# Substitutions in a minibinder against a putative phosphotransferase enzyme IIB component

The target was a putative phosphotransferase enzyme IIB component from the Terrabacteria group.

Target sequence: MIVLARVDDRLIHGLVAVAWTSHLAPETILVANDAVANDEMKKNVMKLAKPAGVKLFIKTRDAAAKALNNPINDGKRIFLVTETVEDAAYVHGLLVHPFDTLNIGTAGIKKRPGEEYITTIPQVYMTKRDFEFAEQLHGAGVEVFCQANPTLERLEYSGIEKLF

Starting binder sequence: SKAIERYELDFARSTLEKYQAQNPQVPAEELARFVRTLLDYLDASMSDRPPRLRRRTMAKLREMLGRMAAEHLAAQ

Folding the sequences together gives this model.
């Protein structure tokens, strides 16, 4: 069971990862990221830097979807993490039983030159492309919200939509 | 912000200690590559901090991890 899908452009890191892991109490964090899954040194760093008391798996987006579709994992509490909203939408489209909530936790911290970013909440900077994927997910029945830390206020999809 | 910096330093130290314990005879080049990768990861994780604070914390991280790596190699 996917207890939360979260977008974080730094994936899992620092006190933010600890706060979400404590809040969700997942058995497993699953990072779906093609670049990291194919980089053994980055995988080793993340595995050693993970929050205590949780398993961490790092897979390509296709392999993550395949694992999430495997019935052997249906009883596991899984925290799904992607780098971008686009990656979350990609995985969502491959799931037999897709997640119904998406947290946009951090985005657009590392900005591309010449692209417009809109601040939705502090530390979340979304492009129009990010919003288009969020809109696609919302149209598919996903509850989309921005929230950096579980103790902070949420910005719901209706508030996100107004900015675009 | 001092508490957040202390957490980052402690987390980085613990992470490198785990790697060194798992790799007691790691070649110098490979250890340097791990330290560089860890520093890049930590820098990215602090991208939302004020630039001056981020630079200060990164300087402390580079110094600490560099010293730990040198001590590990010397002890081999």
């Amino acid at each position: 069971m996917i207890v939360l899908a979260r977008v974080d452009d730094r994936l899992i890191h620092g006190l933010v990862a600890v706060a979400w892991t404590s809040h969700l109490a997942p058995e497993t964090i699953l990072v779906a990221n093609d670049a990291v899954a194919n980089d053994e040194m980055k995988k080793n760093v993340m595995k050693l830097a993970k929050p205590a008391g949780v398993k961490l798996f790092i897979k390509t987006r296709d392999a993550a979807a395949k694992a999430l579709n495997n019935p052997i994992n249906d009883g596991k509490r899984i925290f799904l993490v992607t780098e971008t909203v686009e990656d979350a939408a990609y995985v969502h489209g491959l799931l037999v039983h897709p997640f119904d909530t998406l947290n946009i936790g951090t985005a657009g911290i590392k900005k591309r030159p010449g692209e417009e970013y809109i601040t939705t909440i502090p530390q979340v900077y979304m492009t129009k492309r990010d919003f288009e994927f969020a809109e696609q997910l919302h149209g598919a029945g996903v509850e989309v919200f921005c929230q950096a830390n579980p103790t902070l206020e949420r910005l719901e999809y209706s508030g996100i939509e107004k900015l675009f | 912000s001092k508490a957040i910096e202390r957490y980052e330093l402690d987390f980085a130290r613990s992470t490198l200690e785990k790697y060194q314990a798992q790799n007691p005879q790691v070649p110098a080049e490979e250890l340097a590559r791990f330290v560089r990768t860890l520093l890049d990861y930590l820098d990215a994780s602090m991208s939302d901090r004020p630039p001056r604070l981020r630079r200060r914390t990164m300087a402390k991280l580079r110094e600490m991890l560099g010293r730990m790596a040198a001590e590990h190699l010397a002890a081999q």

All structures and effects on binding described here were predicted by computation, and none was measured.

## F11I + F34I

The double substitution F11I + F34I left predicted affinity about the same. On binder helix 1, Ile11 only grazed target Ala49, against which Phe11 had rested. On helix 2, Ile34 kept the contact of Phe34 with target Met41 but no longer reached Val45 or Leu48. Elsewhere, binder Tyr7 gained target Val18, while binder Tyr41 lost target Ala49. The starting design remained the parent sequence.

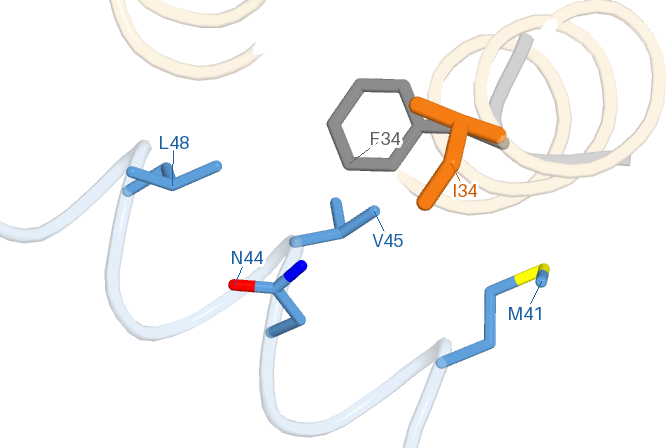
F34I, with the old side chain in gray, the new one in orange, and target Met41, Asn44, Val45 and Leu48 in blue. Only one of the repeated predictions is pictured each time, with dashes for its possible hydrogen bonds; some don't hold up in repeat predictions, and the text doesn't count them.

## K18E + R33A

Predicted affinity decreased sharply with K18E + R33A. Glu18 on binder helix 1 still lay against target Leu48, as lysine had, but with the opposite charge. Ala33 on helix 2 retained little of the arginine's contact with target Met41. Either substitution, or both, could have been responsible.

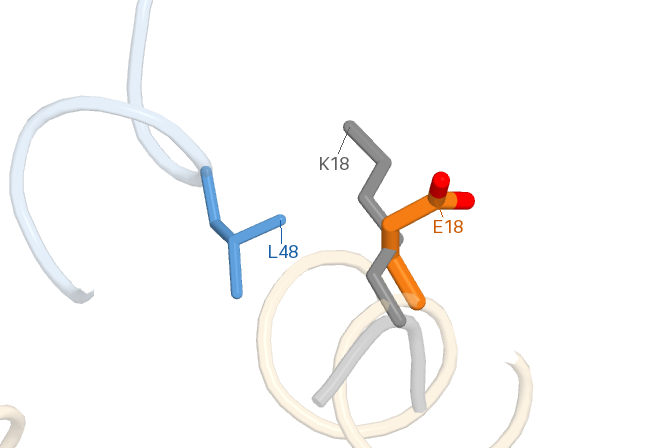
K18E beside target Leu48.

## Y7F

Y7F was computed to be neutral. The ring on binder helix 1 stayed against target Leu15 and also met Gly14, which suggested that the tyrosine hydroxyl contributed little.

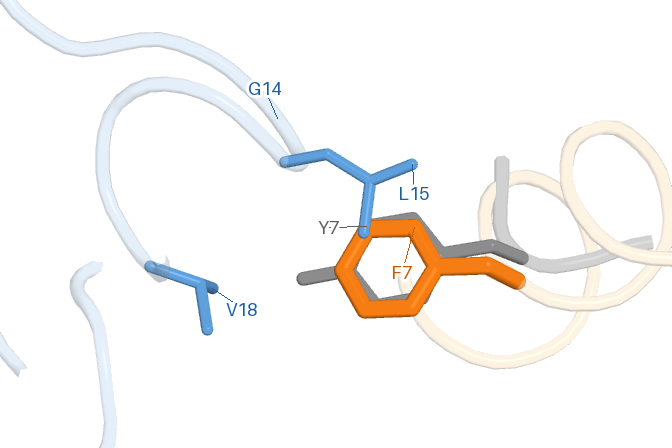
Y7F with target Gly14, Leu15 and Val18.

## S45G

With S45G, predicted affinity increased. Ser45 on binder helix 2 had touched target His13 and formed a backbone hydrogen bond to target Arg10. Glycine kept this bond, which needs no side chain, and gave up the His13 contact. Even a small side chain may have crowded this target loop. The mutant became the parent sequence.

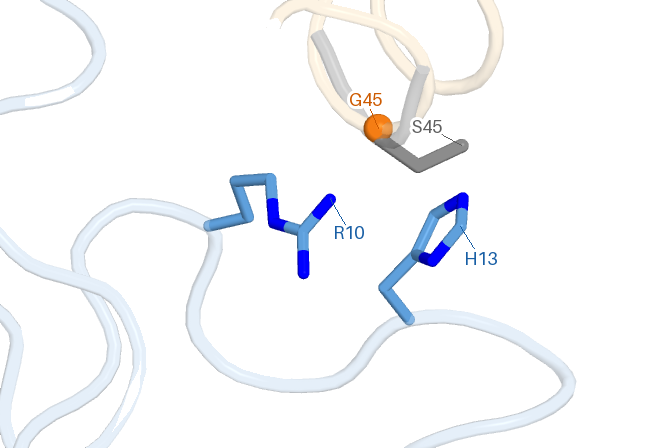
S45G with target Arg10 and His13.

## Y41F

Y41F made no appreciable difference to predicted affinity. Tyr41 on binder helix 2 had hydrogen-bonded to the backbone of target Ile12 while lying against Val45, Met46 and Ala49. Phenylalanine lost the bond, kept that packing and also contacted target Ile12 and His13. The ring therefore seemed more important than its hydroxyl.

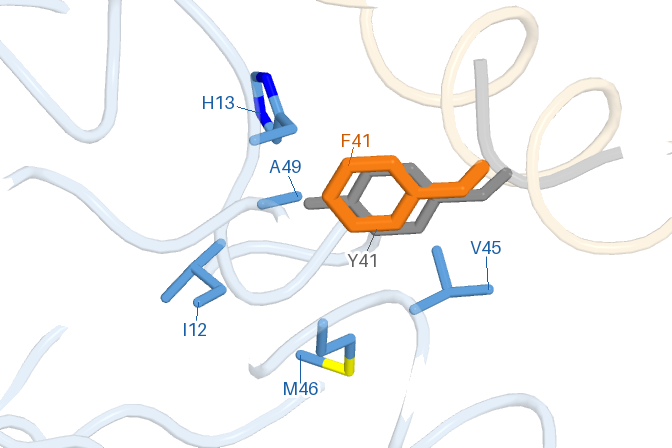
Y41F among target Ile12, His13, Val45, Met46 and Ala49.

## R33F

R33F was computed to be strongly unfavorable. Both side chains lay against target Met41, so the contacts did not explain the loss. The charge or flexibility of binder Arg33 may have mattered, since a phenyl ring supplies neither.

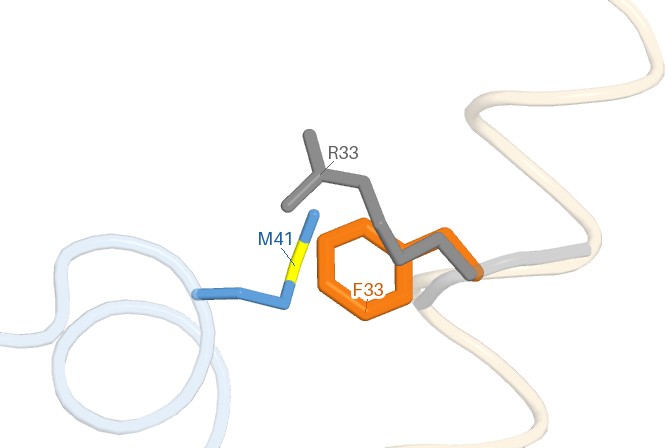
R33F next to target Met41.

## G45Y

G45Y produced a large decrease in predicted affinity. The backbone hydrogen bond to target Arg10 survived, and the new ring met target His13 and Gly14, but binder Tyr41 lost its contact with target Met46. Bulk beside the target loop probably disturbed the seating of helix 2.

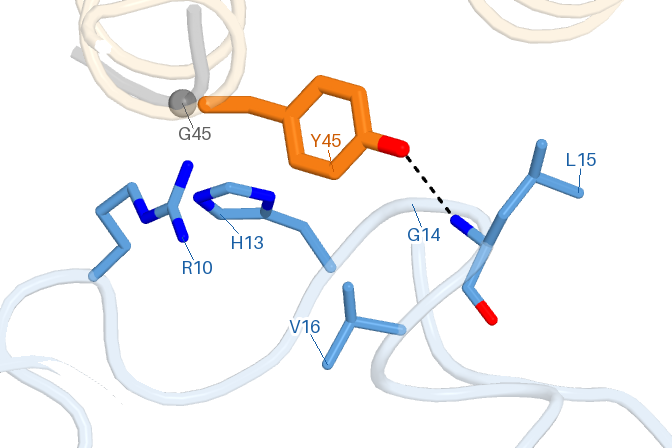
G45Y with target Arg10, His13, Gly14, Leu15 and Val16.

## E8Y

Predicted affinity was essentially unchanged by E8Y. Glu8 on binder helix 1 had made no lasting contact with the target, and tyrosine only brushed target Gly14 and Leu15, apparently burying too little surface to matter.

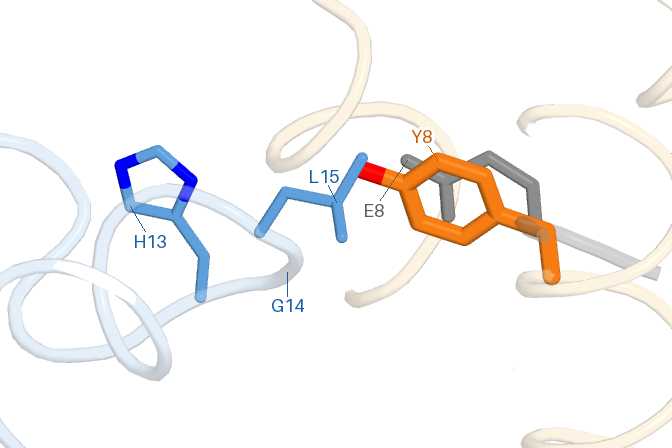
E8Y with target His13, Gly14 and Leu15.

## T15K + F34N

The combination T15K + F34N was computed to be highly unfavorable. In the parent sequence, Thr15 on helix 1 had touched target Leu48, and binder Phe34 had covered target Met41, Val45 and Leu48. The mutant could not be placed reliably on the target, so its contacts were unknown. Both substitutions put strongly polar groups at positions that had faced a nonpolar surface, but this mutant did not separate their effects.

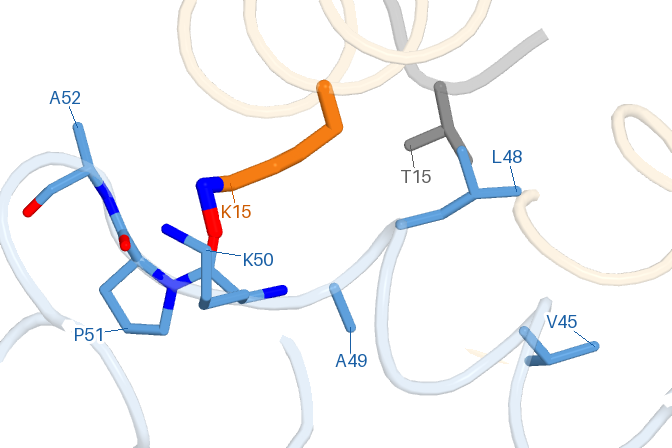
T15K with target Val45, Leu48, Ala49, Lys50, Pro51 and Ala52.

## K18V

Predicted affinity decreased greatly with K18V. In the model of the parent sequence, binder Lys18 both lay along target Leu48 and hydrogen-bonded to its backbone. Valine made only glancing contact and no such bond. The position appeared to need the reach of lysine, and perhaps its amino group.

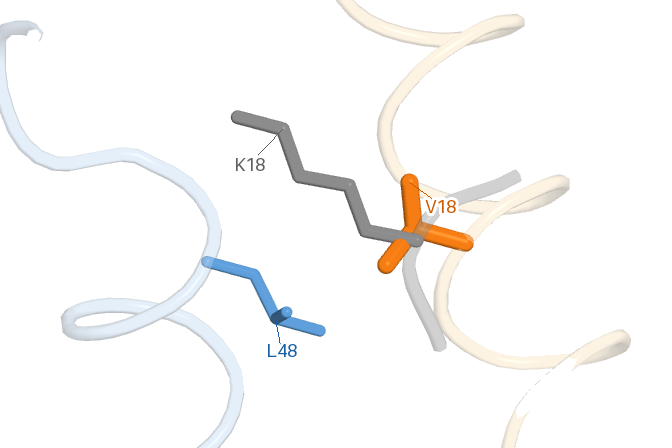
K18V beside target Leu48.

## K18V + G45M

Together, K18V + G45M caused a steep decrease in predicted affinity. Binder Val18 again lost the hydrogen bond and most of the contact with target Leu48. Binder Met45 kept the backbone bond to target Arg10 and added contact with His13. Because K18V alone had been so costly, the effect of methionine could not be judged, except that it brought no rescue.

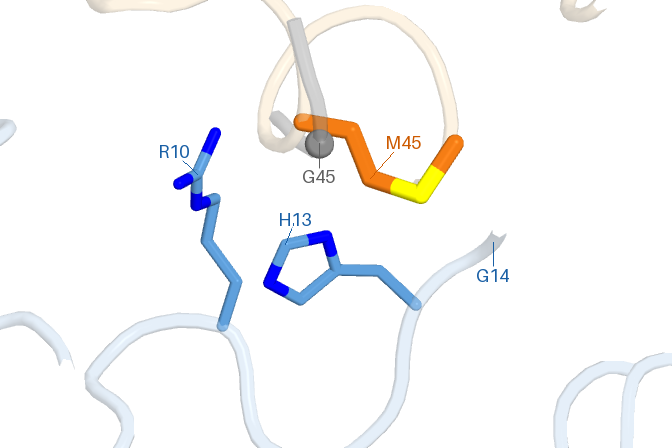
G45M with target Arg10, His13 and Gly14.

## R49N

The computed effect of R49N was negligible. Neither arginine nor asparagine at this binder loop position engaged the target consistently, in keeping with a site outside the main interface.

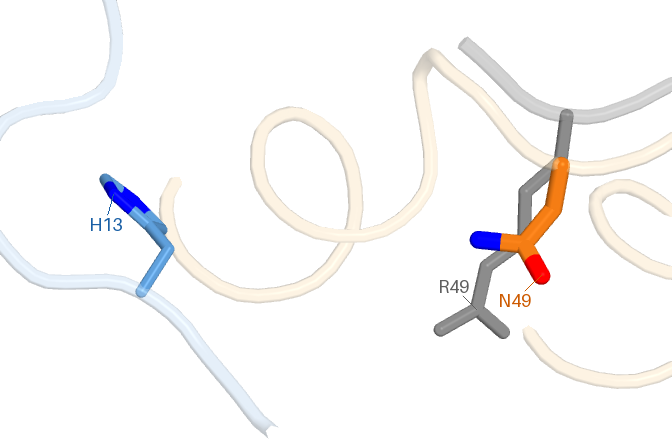
R49N shown with target His13.

## T37Y

T37Y was computed to be very unfavorable. Thr37 on binder helix 2 had fitted against target Met41, Lys42 and Val45, whereas the mutant yielded no dependable binding arrangement. A tyrosine ring was probably too large for the space between the helices.

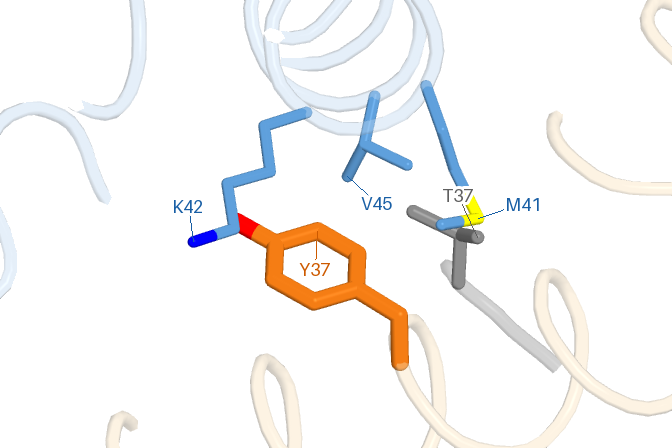
T37Y with target Met41, Lys42 and Val45.

## G45D

G45D decreased predicted affinity. Aspartate preserved the backbone bond to target Arg10 and both touched and hydrogen-bonded to target His13. As with G45Y, however, binder Tyr41 lost target Met46. The added hydrogen bond apparently did not repay the cost of fitting a side chain here.

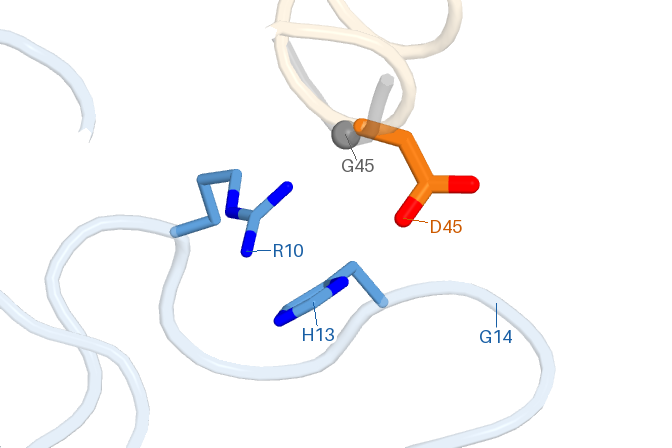
G45D with target Arg10, His13 and Gly14.

## T15V + T37V

Predicted affinity held level with T15V + T37V. Binder Val15 kept the threonine's contact with target Leu48 and added Ala49. Binder Val37 met target Met41, Lys42 and Val45, just as the similarly shaped threonine had. The pair was not carried forward.

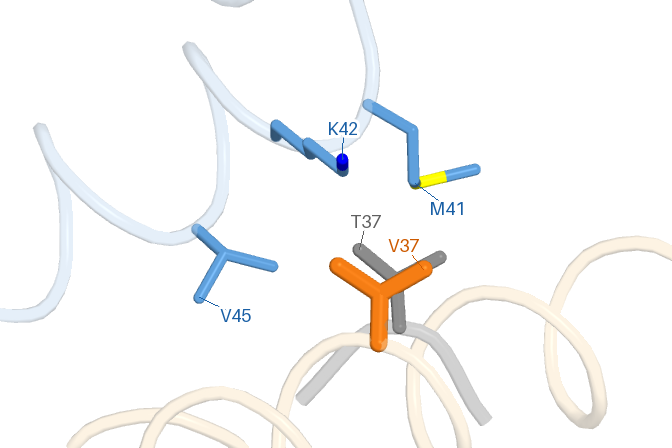
T37V with target Met41, Lys42 and Val45.

## F34N

On its own, F34N brought a large decrease in predicted affinity. No trustworthy complex emerged once the binder ring covering target Met41, Val45 and Leu48 was gone. Isoleucine had been tolerated here alongside F11I, so nonpolar character seemed more important than aromaticity. F34N was also sufficient to account for the result of T15K + F34N, leaving the effect of T15K unresolved.

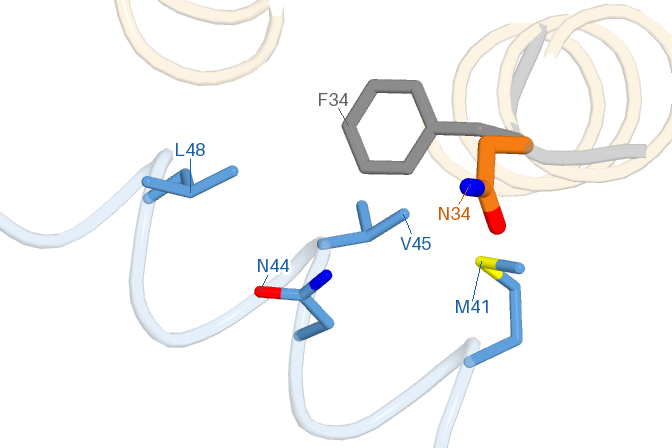
F34N, laid onto the pose of the earlier design, with target Met41, Asn44, Val45 and Leu48.

## T15V

The single substitution T15V was computed to be favorable. Exchanging a hydroxyl for a methyl group preserved the contact with target Leu48 and extended it to Ala49, plausibly a better match for these nonpolar side chains. By inference, T37V had offset this gain in the double mutant, although its contacts did not show why. T15V joined S45G in the parent sequence.

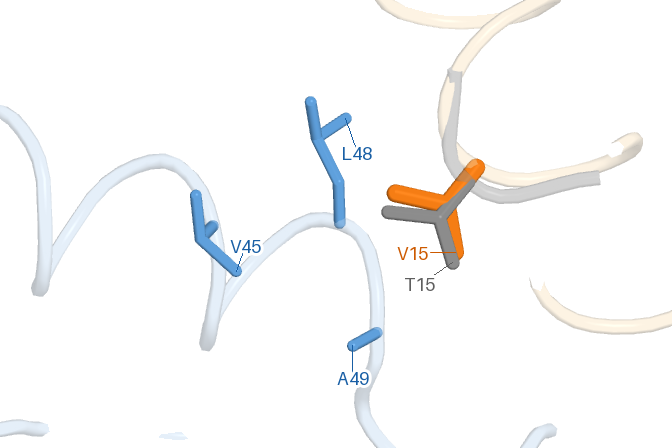
T15V with target Val45, Leu48 and Ala49.

## I4W + F11T

Predicted affinity increased with I4W + F11T. Both positions on binder helix 1 loosened their own contacts: Trp4 only skimmed target Leu15, and Thr11 target Ala49, where Ile4 and Phe11 had rested more fully. Binder Tyr7, however, gained target Gly14 and Val18. The helix may have settled so as to seat that ring better, but neither substitution could be credited alone. Both entered the parent sequence.

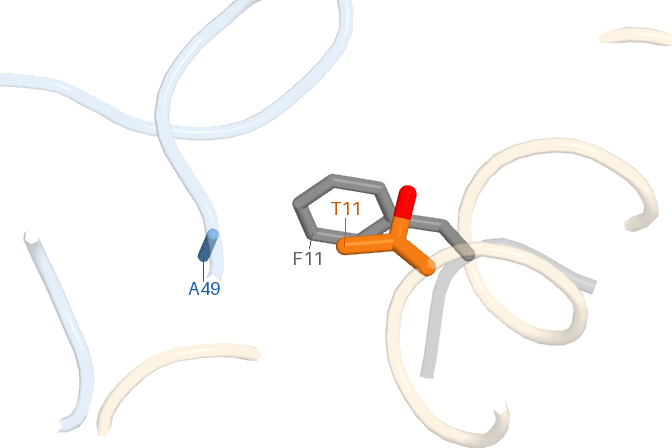
F11T beside target Ala49.

## Y7F with Trp4 and Thr11

In this background, Y7F left predicted affinity much as it was. Binder Phe7 touched target Gly14, Leu15 and Val18 just as tyrosine had, so the hydroxyl again appeared dispensable. The parent sequence kept Tyr7.

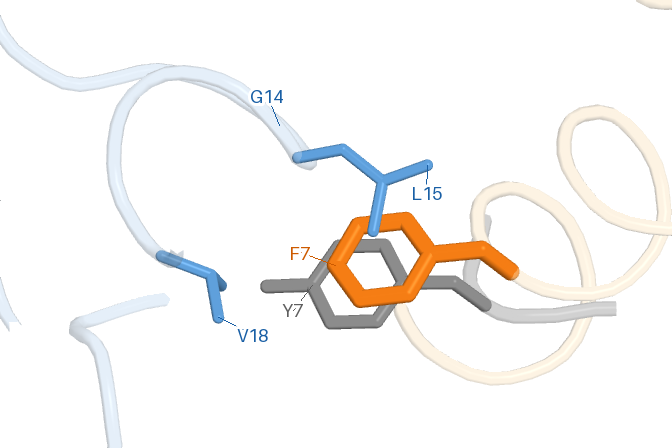
Y7F alongside target Gly14, Leu15 and Val18.

## I4W + F11T + T15V + S45G

The best design of the series carried I4W + F11T + T15V + S45G. Its predicted affinity was far higher than that of the starting design, and its interface was modelled with confidence.

Final binder sequence: SKAWERYELDTARSVLEKYQAQNPQVPAEELARFVRTLLDYLDAGMSDRPPRLRRRTMAKLREMLGRMAAEHLAAQ

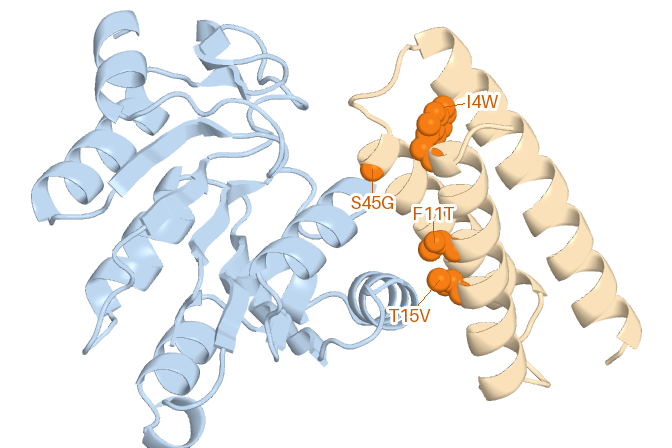
The whole final complex, with the target in pale blue, the binder in pale orange, and side chains that differ from the start as orange spheres.

The predictions favored a largely nonpolar binder face against the helical target surface formed by Met41, Val45, Met46, Leu48 and Ala49. Binder Val15, Phe34, Thr37, Leu38 and Tyr41 supplied it. Valine was preferred to threonine at position 15, position 34 called for a hydrophobic side chain, and position 37 suited a compact one, with threonine apparently ahead of valine. Either tyrosine or phenylalanine served at position 41. The long, positively charged binder residues Lys18 and Arg33, against target Leu48 and Met41 respectively, were best retained, since every mutant that replaced either was computed to be strongly unfavorable.

Around the target loop from Arg10 to Gly14, the predictions favored glycine at binder position 45, with its backbone hydrogen-bonded to target Arg10. Binder Asp48 formed a salt bridge with the same arginine and touched target Gln123, although, like binder Leu38, it was never varied. Tyrosine or phenylalanine at binder position 7 covered target Gly14, Leu15 and Val18, and binder Trp4 and Thr11 were favored as a pair.

By these predictions, the changes to avoid in the binder were a small polar residue at position 34, a bulky ring at 37, a short side chain at 18, phenylalanine at 33, and a side chain at 45, even one that added contacts with the target.